The target is the bacterial DNA replication and repair protein RecF, and the starting design is an 82-residue minibinder. All structures and binding outcomes here are computed predictions, not measurements.

Target sequence: MKIYNLKLTNYRNHSKLNLDFDDKLTLITGPNGSGKSNILEAIHLLSTGRSDRSRYDRDLIQYNKFFCTVAAKVSTGEEKFDLELQIIGSEKGGNLSIKKAKINKVAKSIQYFTGIFNSVLFSPEDIQLTTGSPSERRKYIDNLISQVDINYKRALNDYVKAVRQRNKLLENISQGTGGWDQIDFYTNQILTNGMLIQEKRGKMFKNIKSIIGDNGIKLGGEGTKLELEYKKNEISKERLEEYKNREIAAKTCLIGPHRDDFEIHFNKHNVSEFGSRGEQRTCVLALKLAEIEYIEKIKKERPVLLLDDIFSELDAKHQEAVLQTIEGQQTTITSTANLEFIKDKALRVVLLPIE

Starting design: SLSQEEIKEIAKDFAKKKGVDYDKLSDLQQDAIELLVIFYGSEGLEEAPQSVLDQIISGEIFDDDGVPEDLDDLLDDAEANQ

Predicted complex (target, then binder):
Amino acid sequence: MKIYNLKLTNYRNHSKLNLDFDDKLTLITGPNGSGKSNILEAIHLLSTGRSDRSRYDRDLIQYNKFFCTVAAKVSTGEEKFDLELQIIGSEKGGNLSIKKAKINKVAKSIQYFTGIFNSVLFSPEDIQLTTGSPSERRKYIDNLISQVDINYKRALNDYVKAVRQRNKLLENISQGTGGWDQIDFYTNQILTNGMLIQEKRGKMFKNIKSIIGDNGIKLGGEGTKLELEYKKNEISKERLEEYKNREIAAKTCLIGPHRDDFEIHFNKHNVSEFGSRGEQRTCVLALKLAEIEYIEKIKKERPVLLLDDIFSELDAKHQEAVLQTIEGQQTTITSTANLEFIKDKALRVVLLPIE
Amino acid sequence: SLSQEEIKEIAKDFAKKKGVDYDKLSDLQQDAIELLVIFYGSEGLEEAPQSVLDQIISGEIFDDDGVPEDLDDLLDDAEANQ
């Protein structure tokens, strides 16, 4: 996949931006606050329909504006697409917004728009996959699979809604105010959608198992063993019955994919508990590089790679390993520093701000 | 392009057709309807999924924490469940 052009209107700190990309490698430089990360965020937004750096889509709109537009010219296979995503915010100052998507000037649902163009974004915040909560790791998995599997995204949306409704009914049952007539419907919804989600998560972990191992060797050297372990909170009819009274007492669903986690093991130790900062970076980089091959396996085409200021914390060995890994797809790199080892490889260098 | 007064009048007319006093809806309910007027245009709320509009009017989309559900997900869900 390739991006040829990006246009931003009222997006973050970019009132108006028009940027062309090299077919292989583009380097974007400039001081902190010049909007480098916002450019990569906008490209990734076209792939996922959401930003990882905001709670609300409204936050992507420039201060004192009520809409923004992200538009790009991309290619997938032999086809070219004009992609456009507009975010429209409430003029009453709330966090509410709506997105309007177009493919080749034809309006499409966000669900249909998401995943036409694929990208993988590396950011400094990705270390949170090792040091952060299970909730952050679940969000990561969900965003990755949803980019390539519309049935997963549908099942996830239905599951989240069913859990919310079932929690309300568990509270009513706990208080003696009804809910028994309705709860079986939502129990069946969480069972059906929950089993589908966990099946697709299991397939994802199986698909990337060997890839993350190979990436571990590339990044950490010979003798580095990286393993990914899916910590499934299995949903089943039997377990829902077993936990019934505990769920009523807790007033919440205790079983299913919303309780899942995963672990990255560095040489047989959980890297989040026992790993050095350098080992945690190796694991995160190995996992993020595995996303590229995972997407390629499903989409039959490599996604665009977006590297947001990641080289400043890498030693020369890791820098070289990442450079070798990125040659297989179009890549865009941001940095505040001049990266001498990148300048010889980058066919396009862009200095922000663009005048 | 619709003015704020035009958006509000379209939203009021639609609420009246549903048997609801628009001015008695919460700010969040009014915001959601007006965003859908902008999204679908002056002729468009009848083209919107009526189940989504009914959920906004009932208040069902709003959580106990007051955090609005993502309107994009509601529209996508309504389309998928036709």

The binder's helix 2 lays Leu35, Ile38 and Phe39 against target strands around Ile88 and Ile98, while its Asp31 and Glu34 pair with Lys92 in a target loop. Helix 4 and the loop before it present acidic side chains to the target's Arg50, Lys99, Lys161 and Arg164.

## Round 1: L35I, D72N, D76W

In helix 2, Leu35 packs against the target's Ile88, Gly89, Leu96 and Ser97. In helix 4, Asp72 pairs with the target's Lys99 but lies near its Asp57, and Asp76 touches its Ile110 and Gln111. Once L35I, D72N and D76W are made, the predicted interaction is greatly strengthened, and all three are carried forward.

Ile35 trades Ser97 for Ser90 and Ile98. Asn72 gives up the salt bridge and the repulsion, keeping a hydrogen bond to the Lys99 backbone. Trp76 packs on the target's Gln111, Lys153 and Arg154, whose long side chains plausibly suit a broad ring. This round cannot divide the credit.

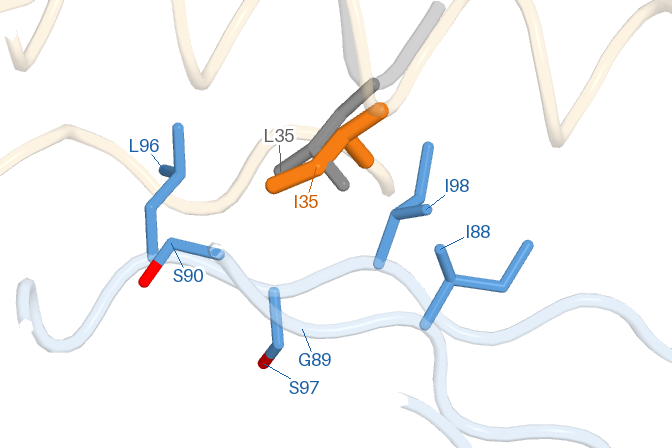
L35I beside target Ile88, Leu96 and Ile98, with the old side chain gray, the new one orange and target residues blue. Only one of the repeated predictions is pictured each time, with dashes for its possible hydrogen bonds; the text goes by what most predictions agree on, which may be fewer bonds.

## Round 2: D31H, F39Y, D70E

Asp31 forms a salt bridge with the target's Lys92, Phe39 packs on its Ile88, Ile98 and Lys100, and the binder's loop residue Asp70 grazes its Lys99. With D31H, F39Y and D70E, predicted binding comes out far weaker than for the best design so far.

The variant has no reliable pose from which to read contacts. Losing the charge at 31 or adding a hydroxyl at 39 could be responsible.

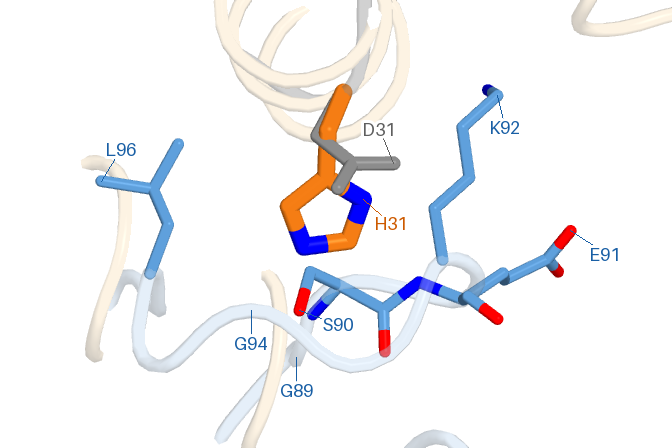
D31H near target Ser90, Glu91 and Lys92, with the variant laid onto the earlier design's pose.

## Round 3: D27Q, I35T, F39Y

Along helix 2, Asp27 touches the target's Lys92, Ile35 spans its Ile88 to Ser90, Leu96 and Ile98, and Phe39 lies alongside. The D27Q, I35T, F39Y variant's predicted affinity falls sharply.

Gln27 only brushes Lys92, Thr35 retains just Ile98, and Tyr39 loses Ile88. Thinner hydrophobic coverage of the strands is a likely cause, though no substitution is isolated.

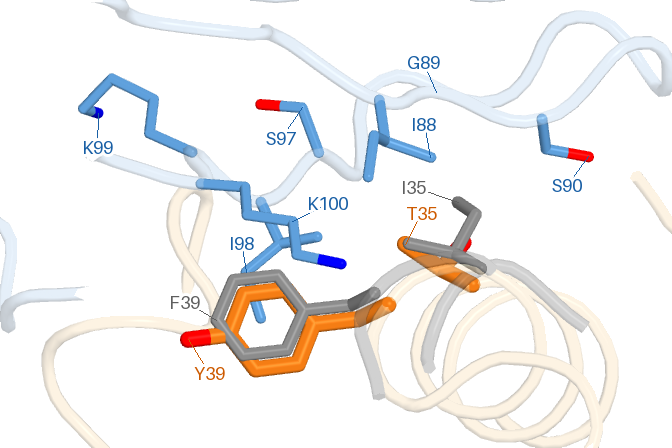
I35T and F39Y with target Ile88, Ile98 and Lys100.

## Round 4: Q4E, L45I, W76S

Gln4 in helix 1 hydrogen-bonds to the target's Glu91, the loop residue Leu45 makes no lasting contact, and Trp76 rests on the target's Gln111, Lys153 and Arg154. The predicted affinity conferred by Q4E, L45I and W76S trails that of the best design so far.

Glu4 touches the target's Phe66 but puts a negative charge beside Glu91. Neither Ile45 nor Ser76 holds a contact. Both the repulsion and the missing ring may contribute.

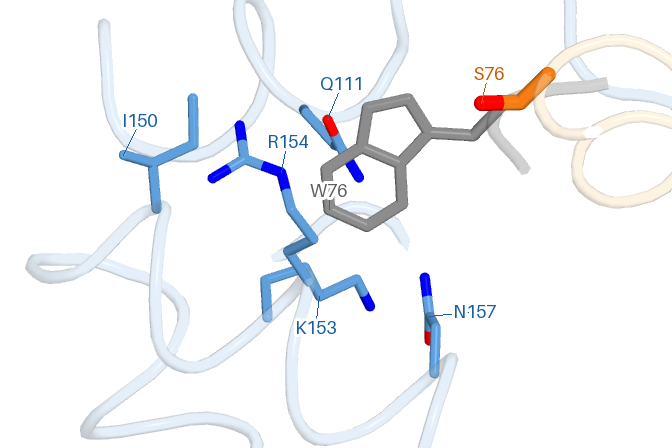
W76S with target Gln111, Lys153 and Arg154.

## Round 5: L36V

Leu36 in helix 2 makes only glancing contact with the target's Ile98. In terms of predicted binding, L36V is a large step backward.

Val36 has no stable target contact, and Trp76 loses the target's Lys153. These small changes do not explain the drop. Valine is shorter and less helix-friendly, so it may disturb the binder's own packing.

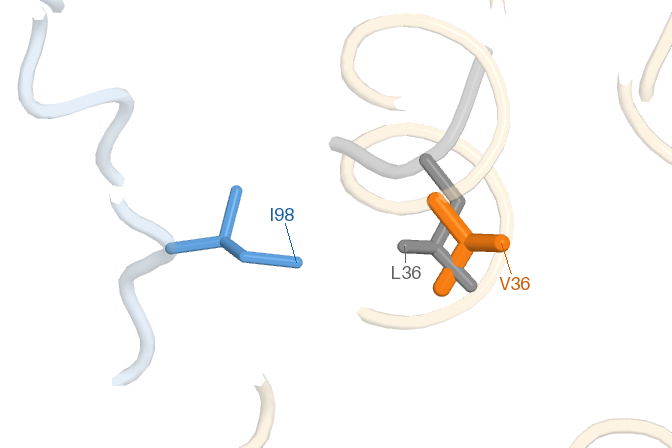
L36V with target Ile98.

## Round 6: Q4N, I35N, F39M

Gln4 reaches the target's Glu91, while Ile35 and Phe39 cover its Ile88 and Ile98. If Q4N, I35N and F39M are introduced, the prediction is severely impaired binding.

No dependable pose emerges. A polar amide at 35 and a flexible chain replacing the ring at 39 may both fit this hydrophobic patch poorly.

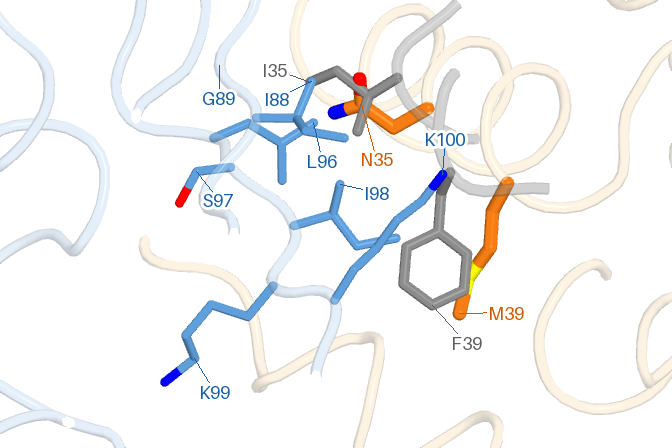
I35N and F39M with target Ile88, Leu96, Ile98 and Lys100.

## Round 7: L28F, D73A, W76F

Leu28 in helix 2 grazes the target's Leu96. In helix 4, Asp73 hydrogen-bonds to the target's Gln111 and touches its Asn157, next to Trp76 on its Lys153 and Arg154. Once L28F, D73A and W76F are made, the modelled interaction weakens.

Phe28 makes no steady contact, and Ala73 cannot supply the hydrogen bond. Phe76 packs on the target's Ser109, Gln111 and Arg154 but misses Lys153. The smaller ring may be an incomplete replacement, although the other substitutions cloud the comparison.

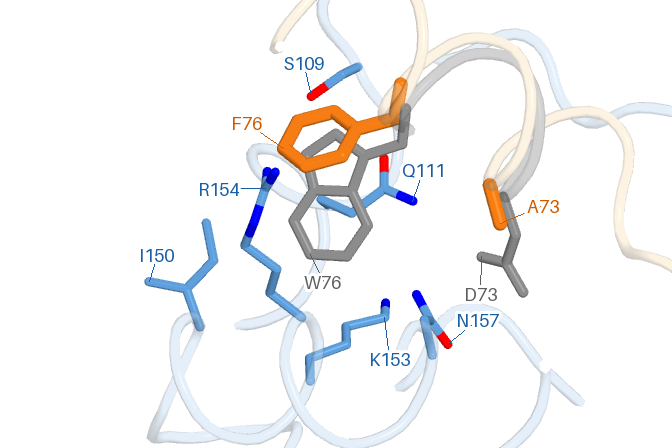
W76F and D73A with target Gln111, Lys153, Arg154 and Asn157.

## Round 8: E34R

Glu34 in helix 2 pairs with the target's Lys92 but also sits near its Glu91. With E34R, predicted binding is about equal to that of the best design so far, and the substitution is not kept.

Arg34 forms a salt bridge with Glu91 instead, while the binder's Asp31 loses its bridge to Lys92. The target loop offers both charges, so gains and losses may cancel.

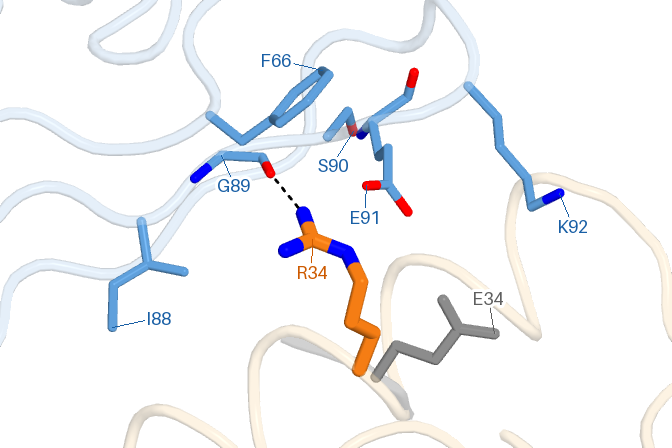
E34R with target Glu91 and Lys92.

## Round 9: W76D

This substitution restores the starting aspartate where Trp76 packs on the target's Gln111, Lys153 and Arg154. The W76D variant's predicted affinity decreases.

Asp76 only skims Gln111, and the binder's Asp73 and Asp77 also lose contacts. Made alone, this change shows that tryptophan contributes. As the serine and phenylalanine variants also suggest, the site seems to reward broad packing, for which a complementary charge is no substitute.

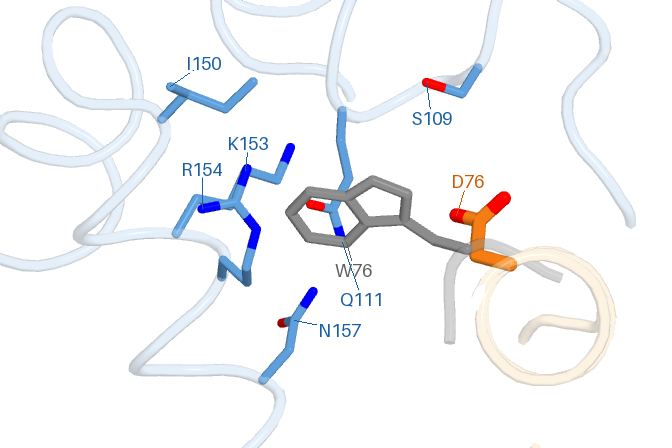
W76D with target Gln111, Lys153 and Arg154.

## Round 10: F39Q

Phe39 packs on the target's Ile88, Ile98 and Lys100, and its backbone hydrogen-bonds to Lys100. The predicted affinity conferred by F39Q falls far below that of the best design so far.

This one change leaves no credible pose. Glutamine has the same backbone, so the nonpolar ring is probably what matters, consistent with the poor showing of the tyrosine and methionine variants.

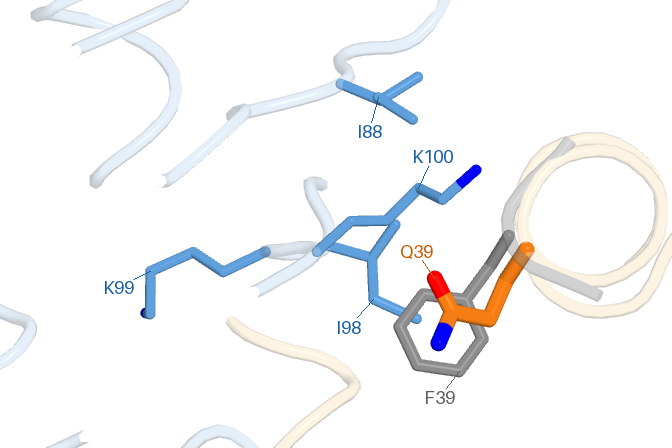
F39Q with target Ile88, Ile98 and Lys100.

## Round 11: I35L, N72V, W76R

Ile35 sits on the target's strands, Asn72 hydrogen-bonds to its Lys99 backbone, and Trp76 covers its Lys153 and Arg154. In terms of predicted binding, I35L, N72V and W76R together are a major setback.

The pose is too uncertain to interpret. Leucine was accommodated in the starting design, so suspicion falls more on Val72, whose side chain cannot hydrogen-bond, and on Arg76, which would face positive charges.

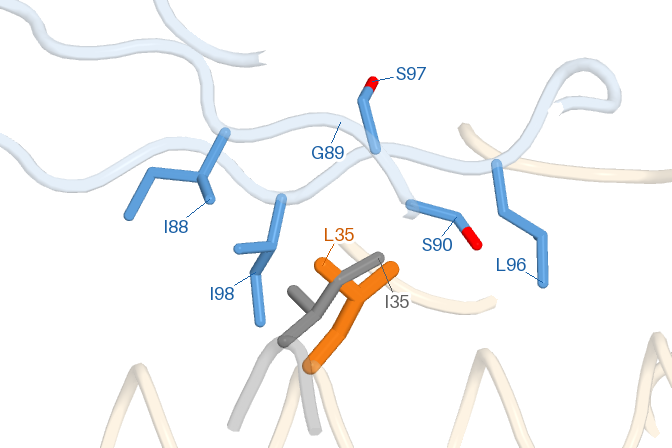
I35L with target Ile88, Leu96 and Ile98.

## Round 12: I35F, P68S, L71K

Ile35, the loop residue Pro68 and Leu71 in helix 4 all pack on the target's Leu96, with Ile35 and Leu71 also reaching its Ile98. If I35F, P68S and L71K are introduced, binding is expected to suffer heavily.

The variant finds no convincing placement. Phenylalanine may crowd the patch while serine and lysine make its cover more polar, but their effects cannot be separated.

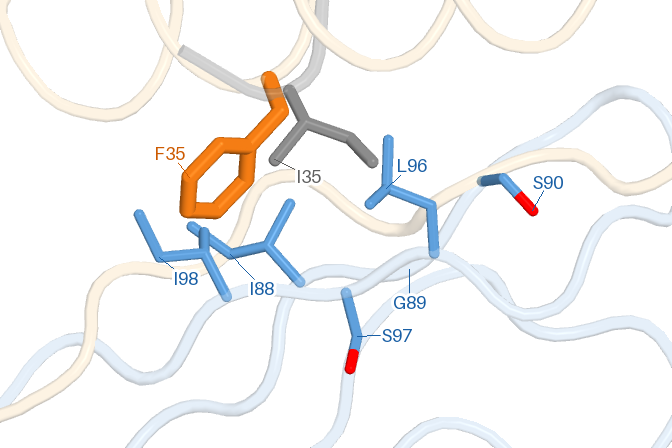
I35F near target Ile88, Leu96 and Ile98, with the variant superimposed on the earlier design's pose.

## Round 13: Q30Y

Gln30 in helix 2 lightly touches the target's Lys92. Once Q30Y is made, the predicted interaction stays about level with that of the best design so far, so glutamine remains.

Tyr30 packs on Lys92, but the binder's Asp31 and Glu34 lose their salt bridges to it. One way of engaging the lysine seems to replace another.

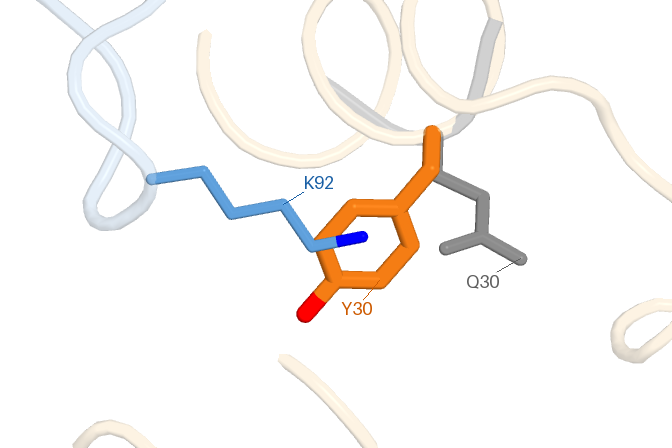
Q30Y with target Lys92.

## Round 14: E69R

Glu69, in the loop before helix 4, forms a salt bridge with the target's Arg164. With E69R, predicted binding comes out stronger than for the best design so far, and the substitution is kept.

Arg69 hydrogen-bonds to the target's Asn157 and packs along its Lys161 and Arg164. The binder's Asp63 now pairs with Arg164, and its Glu60 gains a backbone hydrogen bond to the target's Lys168. This wider contact probably outweighs having two arginines close together.

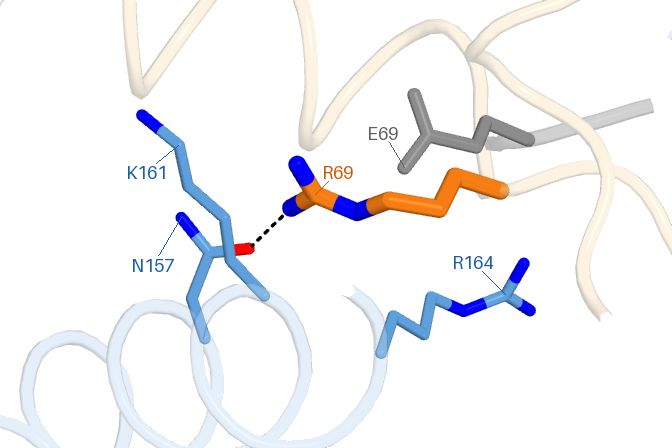
E69R with target Asn157, Lys161 and Arg164.

## What the predictions favor

The best design overall carries L35I, E69R, D72N and D76W. It has a confidently modelled interface and is predicted to bind far better than the start.

Final design: SLSQEEIKEIAKDFAKKKGVDYDKLSDLQQDAIEILVIFYGSEGLEEAPQSVLDQIISGEIFDDDGVPRDLNDLLWDAEANQ

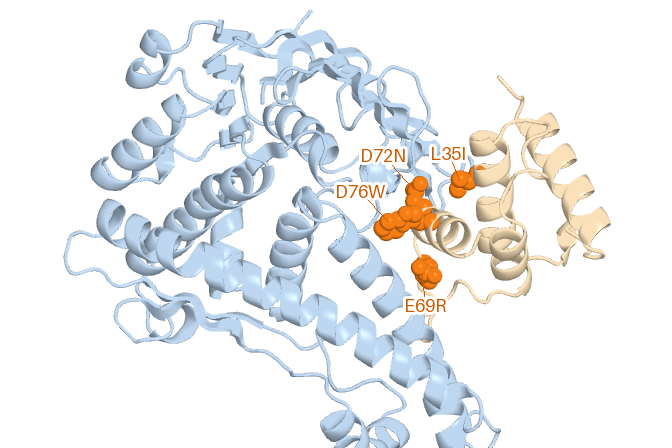
The whole final complex, with the target pale blue, the binder pale orange and side chains that differ from the start as orange spheres.

On the target's Ile88, Leu96 and Ile98, the predictions favor hydrophobic cover: phenylalanine at binder position 39 and an aliphatic residue at 35, supported by Ile38, Pro68 and Leu71. Leucine at 36 matters despite little direct contact.

Against the target's helices, they favor tryptophan at 76 and arginine at 69, with Asp63 available to pair with the target's Arg164. Asparagine at 72 fits beside the target's Lys99 backbone, though it was never tested alone. Positions 30 and 34, facing the target's Glu91 and Lys92, accept other chemistry without predicted gain.

The changes to avoid are polar residues on the hydrophobic strands, valine at 36 and small side chains at 76, even an acidic one that matches the nearby charges.